The target is L-dopachrome isomerase from Rhabditina: MPVFSLNVNVSLSDEKKTSLLKELSDVIGKLLAKPEKYMCIHINTDQAISFAGTTQPAGFAVLKSIGGVGTAKQNNAISDKVYPIITQHVGIPGDRLYIEFVSLGAADIAFEGHTFA

The starting antibody Fv, with heavy (HC) and light (LC) chains each numbered sequentially: VH: QVQLQQSGPRLVRPSQTLSLTCAISGDSIDSAPVFWSWIRQSPSRGLEWLGRTYAYVFPTNDYAVSVKSRITVNPDTSRNQFTLQLNSVTPEDTALYYCARSSLEDSPYPDEPFDYWGQGTLVTVSS VL: QSALTQPASVSGSPGQSITISCTGTSSIPSGFLEVNWYQQHPDKAPKVLLYEVSKRPSGVSSRFSGSKSGNTASLTISGLQAEDQADYHCSSFSFNLGYVFGGGTKLTVL

Modelled complex:
Amino acid sequence: MPVFSLNVNVSLSDEKKTSLLKELSDVIGKLLAKPEKYMCIHINTDQAISFAGTTQPAGFAVLKSIGGVGTAKQNNAISDKVYPIITQHVGIPGDRLYIEFVSLGAADIAFEGHTFA
Amino acid sequence: QVQLQQSGPRLVRPSQTLSLTCAISGDSIDSAPVFWSWIRQSPSRGLEWLGRTYAYVFPTNDYAVSVKSRITVNPDTSRNQFTLQLNSVTPEDTALYYCARSSLEDSPYPDEPFDYWGQGTLVTVSS
Amino acid sequence: QSALTQPASVSGSPGQSITISCTGTSSIPSGFLEVNWYQQHPDKAPKVLLYEVSKRPSGVSSRFSGSKSGNTASLTISGLQAEDQADYHCSSFSFNLGYVFGGGTKLTVL
Repeated sequence: MPVFSLNVNVSLSDEKKTSLLKELSDVIGKLLAKPEKYMCIHINTDQAISFAGTTQPAGFAVLKSIGGVGTAKQNNAISDKVYPIITQHVGIPGDRLYIEFVSLGAADIAFEGHTFA
Repeated sequence: QVQLQQSGPRLVRPSQTLSLTCAISGDSIDSAPVFWSWIRQSPSRGLEWLGRTYAYVFPTNDYAVSVKSRITVNPDTSRNQFTLQLNSVTPEDTALYYCARSSLEDSPYPDEPFDYWGQGTLVTVSS
Repeated sequence: QSALTQPASVSGSPGQSITISCTGTSSIPSGFLEVNWYQQHPDKAPKVLLYEVSKRPSGVSSRFSGSKSGNTASLTISGLQAEDQADYHCSSFSFNLGYVFGGGTKLTVL
């Protein structure tokens, strides 16, 4: 039940947003071995973001999931695939992008009115 | 056509390690979103899922609680196969062992059916 | 005890319909009981009969149907035939336990 939230201080066209949503959903779904039907990808553009004291192109993202995240090994494998997608398609350099990983228990996320516990 | 071919010894002494191999043809062990499992069957316990590997990009494994302390499943991409290692076996580990494939579809759970099975290997644990 | 309960045996005569139940226990979250069914003839590996409660793979007879009500899934075999004599297994997933199989049901065709 992955949720990926991306926040950037740059603008993207609607066509680029749609393409990025699809690509992130497919790549993250495969990395976490989760069905795309239950992927939630969220992109916020044109946000007020300061990184290292400047407002040059920057962003931050959060990946929350039951499983597939939480160790350096898992998180680095995800980063190796996700950073190029964001830096190339959004135009944000990797040294101005944080990705935070949050491991969820089955009791920490609900769907259809109840948790997965 | 996907085929799973099992190999390994059929007699193992108590306290030793049970080792089985499953060779895959017609698919790749590192396919996504495909899981590779070991399942066993005995008269007293029925069908019992033991564990699986997902070898896309970075291997991750899940193991049944009942065997988690004793089991290892290892993918081998160069030989397109995966292995079961079950340590410290007892006569209760005597069973017919299967390898099996499953693939994600439209479900919030990794509960996809085991659509291809190996031929089965009857492993006896006795002195 | 298994998280999925099946009757140990059922029997029927050729041409009849029979139903095999699979009931989730407290270990399976309410509303998430997605069930697969397997048929197993003697000395053979299990074969997928139904998945996602009621979906049939290509090559499985429409005599096999599935349904779910509450925390119980059902496999129905209509027009019972001698070849249907086999063991039948349900399975599901639990985040606490992983893949779980029911105890199995031996169908005897009289």

All structures and outcomes here are computed rather than measured, and real binding may differ.

## Trial 1

Could HC F35V + LC F95Y boost affinity for the target? No, it likely reduces binding sharply. In the starting design, which remains the baseline, HC Phe35 rests on target Ala33, and LC Phe95 on target Met1, Ile66 and Phe116. The variant cannot be placed reliably, so its contacts offer no explanation.

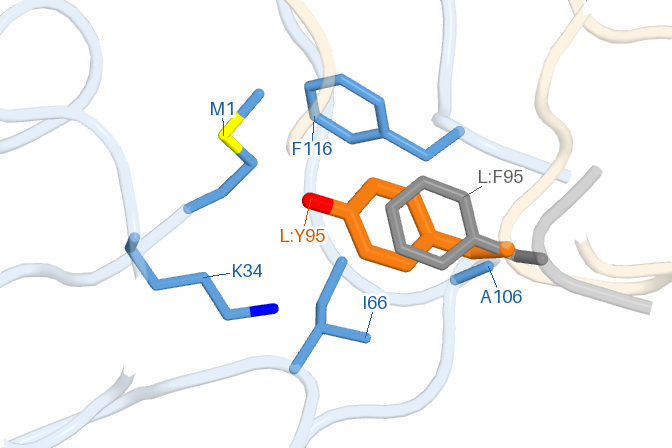
LC F95Y, with the old side chain gray, the new one orange, and target residues including Met1, Ile66 and Phe116 blue. Each close-up shows one of several predicted models, with close polar atoms joined by dashes; only those that persist from model to model count as bonds in the text.

## Trial 2

Say we engineer HC F58Q + HC D111S into the binder: gain, loss or no real change? A predicted gain, and both substitutions are kept. HC Gln58 retains the contact with target Ala77 and adds Lys73, whose charged surroundings may suit an amide. HC position 111 makes no lasting contact either way. Elsewhere, HC Tyr56 gains target Leu31 and LC Phe95 gains target Ala106, while LC Phe32 leaves target Phe116.

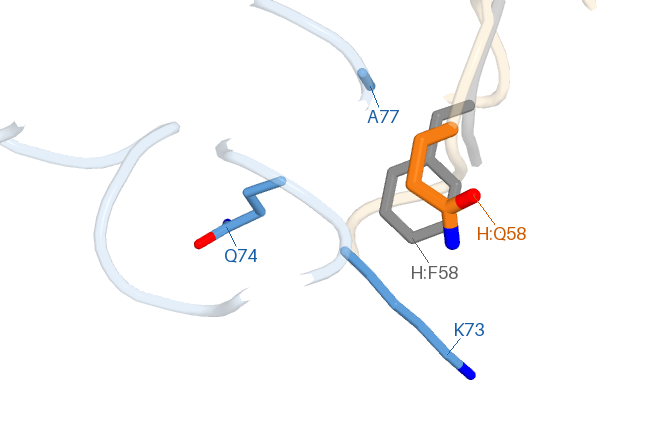
HC F58Q beside target Lys73, Gln74 and Ala77.

## Trial 3

Would HC E105S + LC F95W bind better or worse than the baseline? Better, by prediction, so it becomes the baseline. LC Trp95 keeps target Ile66, Ala106 and Phe116, reaches Ala117, and hydrogen-bonds to the Phe116 backbone. Its larger ring and NH donor plausibly help, though the substitutions are not tested apart. HC position 105 only grazes target Pro35, before and after.

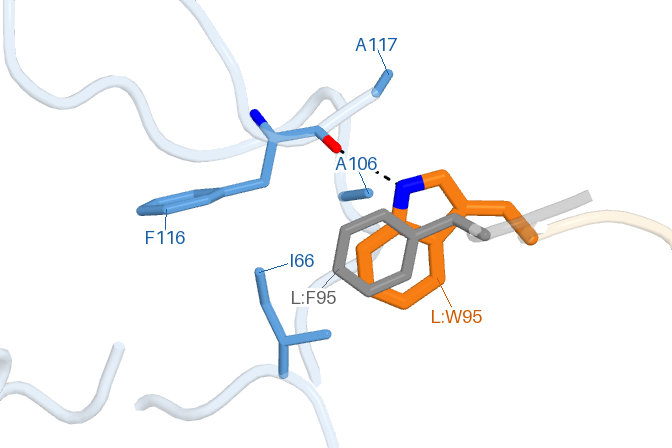
LC F95W among target Ile66, Ala106, Phe116 and Ala117.

## Trial 4

Does HC Q58F + HC L104F leave binding unchanged? No, predicted binding falls steeply, and the baseline stands. HC Phe58 still meets target Lys73 and Ala77, and HC Phe104 still lies against target Ala33, Lys34 and Pro35. These contacts do not explain the drop, although Q58F does undo part of trial 2.

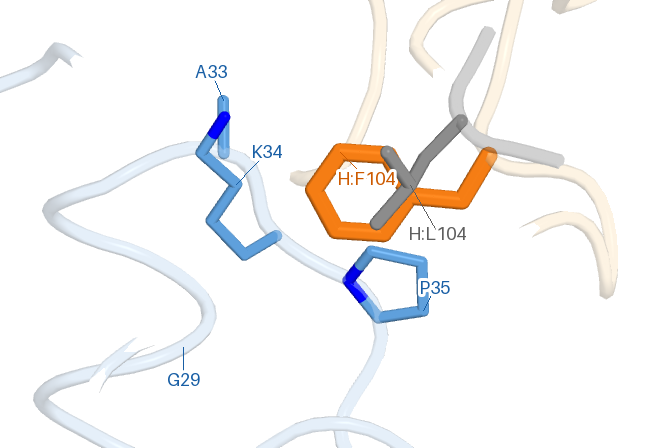
HC L104F beside target Ala33, Lys34 and Pro35.

## Trial 5

Does the HC P108Y + LC F32Y variant hold the target more tightly? Seemingly not; its modelled grip loosens, and it is dropped. HC Pro108 sits against target Tyr38 and Phe116, whereas tyrosine meets Lys37 instead. LC Tyr32 improves on a glancing contact, engaging target His114, Phe116 and the Phe111 backbone. However, LC Trp95 loses its hydrogen bond and HC Ala32 leaves target Lys30, which may outweigh those additions.

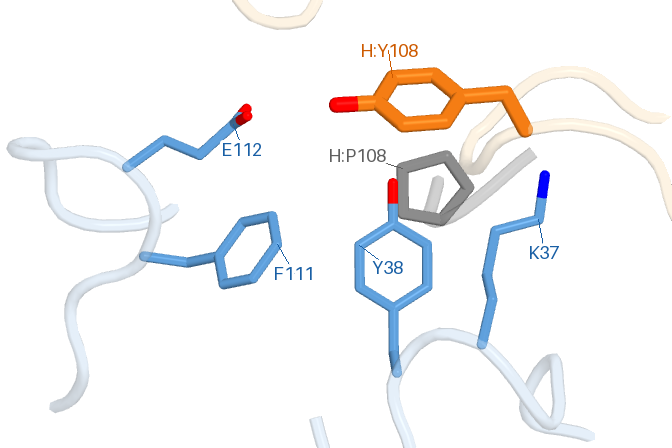
HC P108Y near target Lys37 and Tyr38, with the old binder laid onto the new pose.

## Trial 6

Could HC V57Y + LC P29L + LC F32P boost affinity? Yes, it likely does, and all three carry forward. HC Val57 touches target Leu31 and Lys81; tyrosine lies along the helix bearing Ala77, Asp80 and Lys81 and hydrogen-bonds to Asp80. Target Lys73 trades its contact with HC Gln58 for a bond to the HC Pro59 backbone. Both LC positions make little contact before or after, suggesting that tyrosine's reach and hydroxyl matter, without proving it.

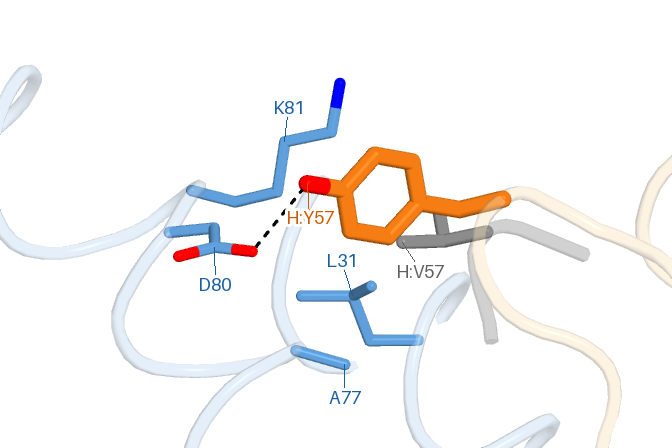
HC V57Y beside target Leu31, Ala77, Asp80 and Lys81.

## Trial 7

Say we introduce HC A32Y + HC S105T: gain, loss or no real change? A computed gain, giving a new baseline. HC Tyr32 contacts target Lys30 as alanine does, while HC Tyr54 stops packing against that lysine. HC Thr105, like serine, only brushes target Pro35. A ring might cover more of the lysine's hydrocarbon stem, but the contacts leave the cause unclear.

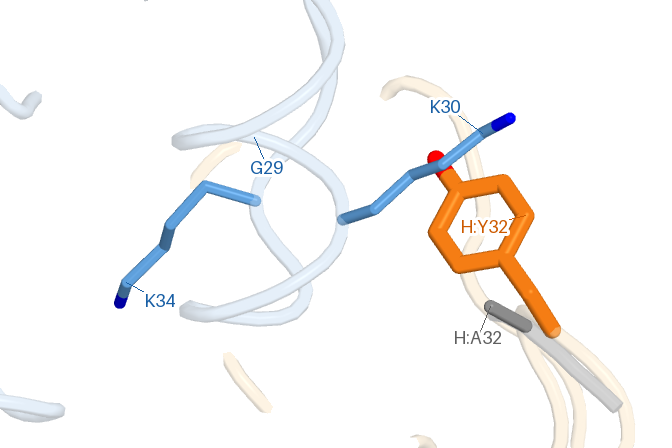
HC A32Y near target Gly29, Lys30 and Lys34.

## Trial 8

Would HC D106F + LC S30M bind better or worse than the baseline? Much worse, by prediction, so neither is kept. HC Phe106 preserves the bond from its backbone to target Tyr38 and adds contact with Lys37, while LC Met30 loses a faint touch on target Ala117. This hardly explains the loss, though removing a negative charge near a lysine may be costly.

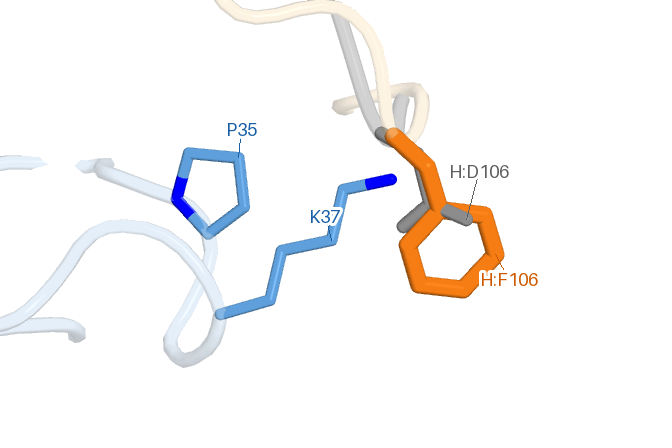
HC D106F beside target Pro35 and Lys37.

## Trial 9

Does HC Y54M + HC Y57N leave binding unchanged? No, expected binding drops greatly, and the baseline stays. HC Tyr54 bonds to the target Lys30 backbone and rests on Ala33, while HC Tyr57 spans target Leu31, Ala77, Asp80 and Lys81. Their replacements only skim the surface, and the bonds to target Lys30, Asp80 and Lys73 disappear. Methionine has no side-chain donor, and asparagine is probably too short.

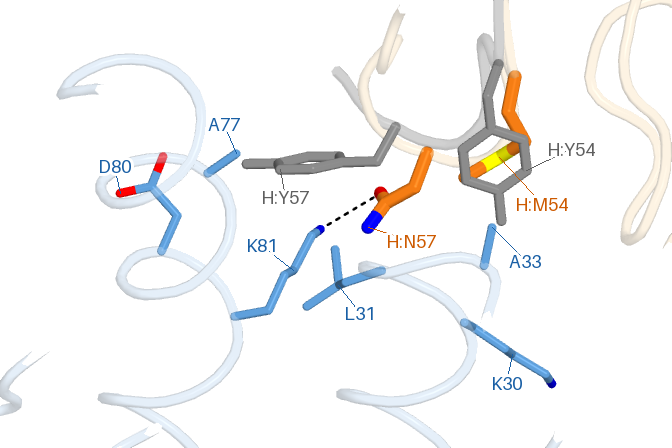
HC Y54M + HC Y57N with target Lys30, Leu31, Ala33, Asp80 and Lys81.

## Trial 10

Does HC Y56E + HC Q58W + LC G31M tighten the binder's hold? Seemingly not; the modelled grip is far looser, and all three are discarded. HC Tyr56 lies on target Lys30 and Leu31, but glutamate holds neither, despite the lysine's opposite charge. HC Trp58 exchanges target Ala77 for Lys73, and LC Met31 loses a marginal contact with target Ala117. HC Tyr57 also parts from target Asp80, suggesting a wider disturbance of its loop.

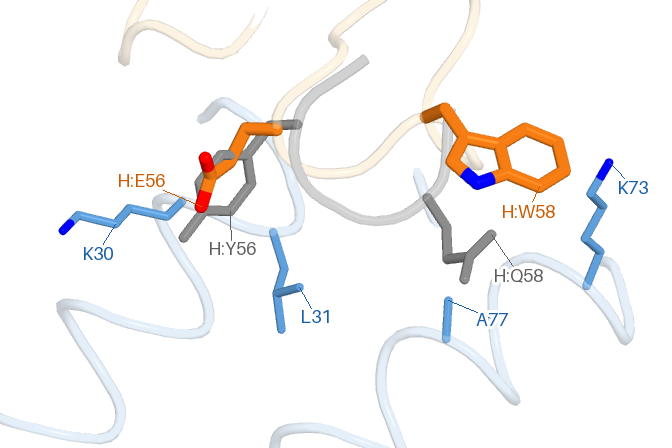
HC Y56E + HC Q58W with target Lys30, Leu31, Lys73 and Ala77.

## Trial 11

Could HC Y54W + LC W95Y strengthen binding? No, it likely weakens it greatly, so the baseline holds. HC Trp54 keeps tyrosine's contacts. LC Tyr95 still meets target Ile66, Ala106 and Phe116 but lacks the backbone bond, which LC Ser30 now makes. HC Tyr57 and HC Pro59 lose their hydrogen bonds, perhaps because the bulkier HC Trp54 shifts their loop.

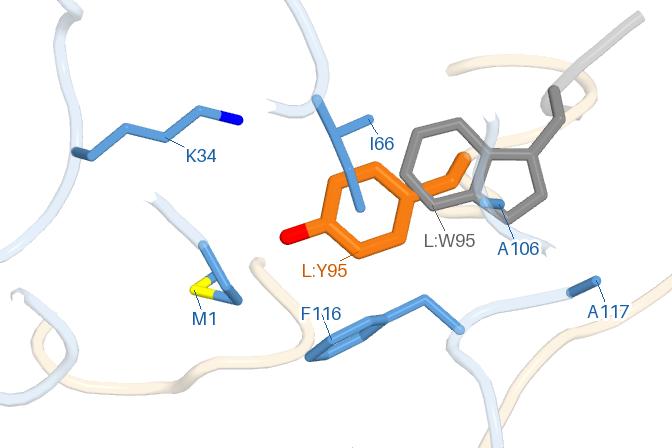
LC W95Y among target Ile66, Ala106 and Phe116.

## Trial 12

Say we make HC L104S + HC P108M: gain, loss or no real change? A large predicted loss, and neither carries forward. HC Ser104 replaces leucine's packing across target Ala33, Lys34 and Pro35 with a bond to the Ala33 backbone. HC Met108 keeps target Tyr38 and Phe116, adds Phe111, and bonds through its backbone to Tyr38. The additions may not repay the loss of leucine's nonpolar surface or proline's rigidity.

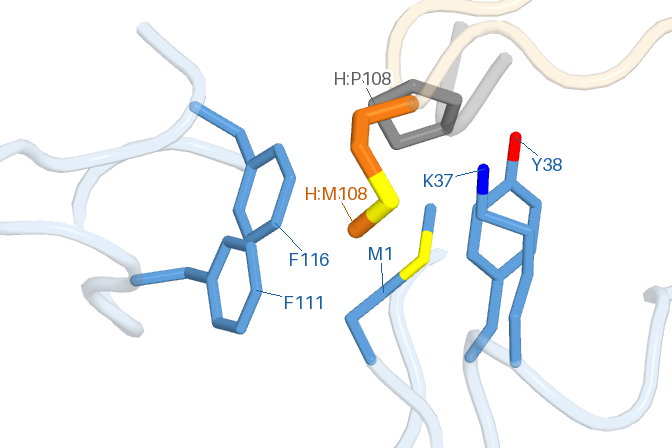
HC P108M near target Tyr38, Phe111 and Phe116.

## Trial 13

Would HC Y32L + HC Y56V bind better or worse than the baseline? Far worse, as modelled, so it is set aside. HC Leu32 still meets target Lys30, but HC Val56 only grazes that lysine and loses target Leu31. HC Tyr57 lets go of target Asp80 and Lys81, although HC Pro59 and HC Thr60 gain contacts. As in trial 10, removing the HC Tyr56 ring may unsettle its neighbor.

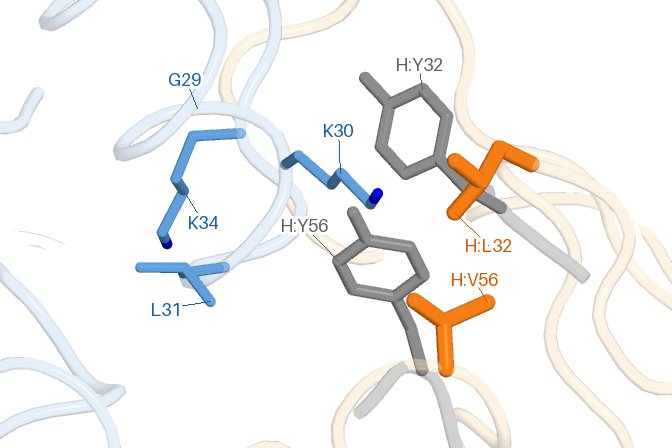
HC Y32L + HC Y56V beside target Lys30 and Leu31.

## Trial 14

Does HC Y56E + HC P108W leave binding unchanged? No, predicted binding falls sharply, and the baseline remains. The original residues cover target Lys30 and Leu31, and Tyr38 and Phe116, respectively. The variant yields no trustworthy bound structure, so the cause stays open.

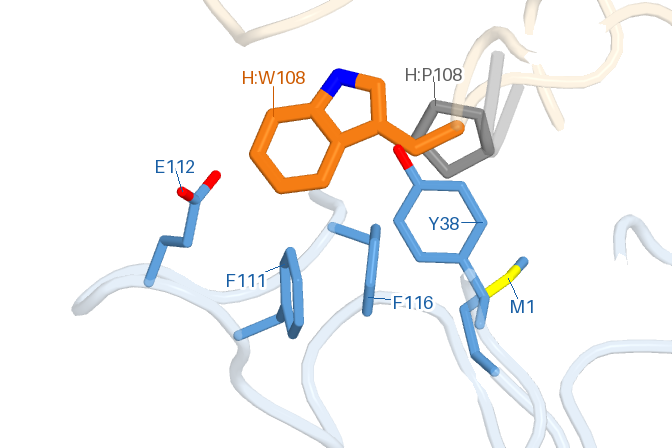
HC P108W near target Tyr38, Phe111 and Phe116, with the variant laid onto the earlier design's pose.

## What the target favors

The best design comes from trial 7 and is predicted to bind far better than the start, with a confidently modelled interface. It carries HC A32Y + V57Y + F58Q + E105T + D111S and LC P29L + F32P + F95W.

Its sequence: VH: QVQLQQSGPRLVRPSQTLSLTCAISGDSIDSYPVFWSWIRQSPSRGLEWLGRTYAYYQPTNDYAVSVKSRITVNPDTSRNQFTLQLNSVTPEDTALYYCARSSLTDSPYPSEPFDYWGQGTLVTVSS VL: QSALTQPASVSGSPGQSITISCTGTSSILSGPLEVNWYQQHPDKAPKVLLYEVSKRPSGVSSRFSGSKSGNTASLTISGLQAEDQADYHCSSFSWNLGYVFGGGTKLTVL

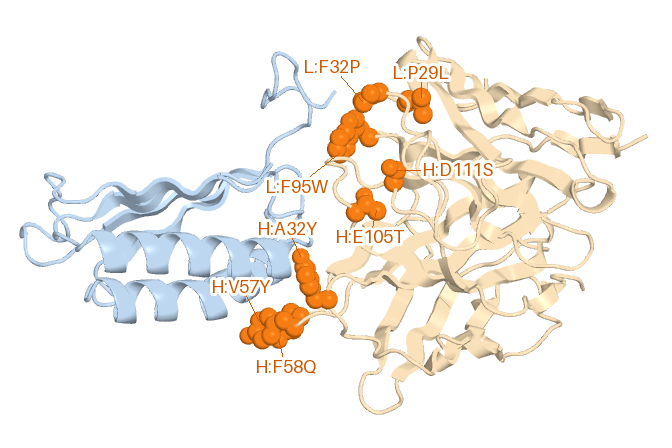
The final complex, with the target pale blue, the binder pale orange, and side chains that differ from the start as orange spheres.

The predictions favor aromatic side chains that both pack and donate a hydrogen bond: HC Tyr54 to the target Lys30 backbone, HC Tyr57 to target Asp80, and LC Trp95 to the target Phe116 backbone. They also favor HC Tyr32 and HC Tyr56 against target Lys30, polar HC Gln58 by target Ala77, aliphatic HC Leu104 across target Ala33 to Pro35, and acidic HC Asp106 and compact HC Pro108 by target Tyr38.

They disfavor shrinking the rings at HC 35, 54, 56 and 57, adding bulk at HC 54, 58, 104, 106 and 108, serine at HC 104, and tyrosine at LC 95. Every trial combines substitutions, so each of these preferences is an inference.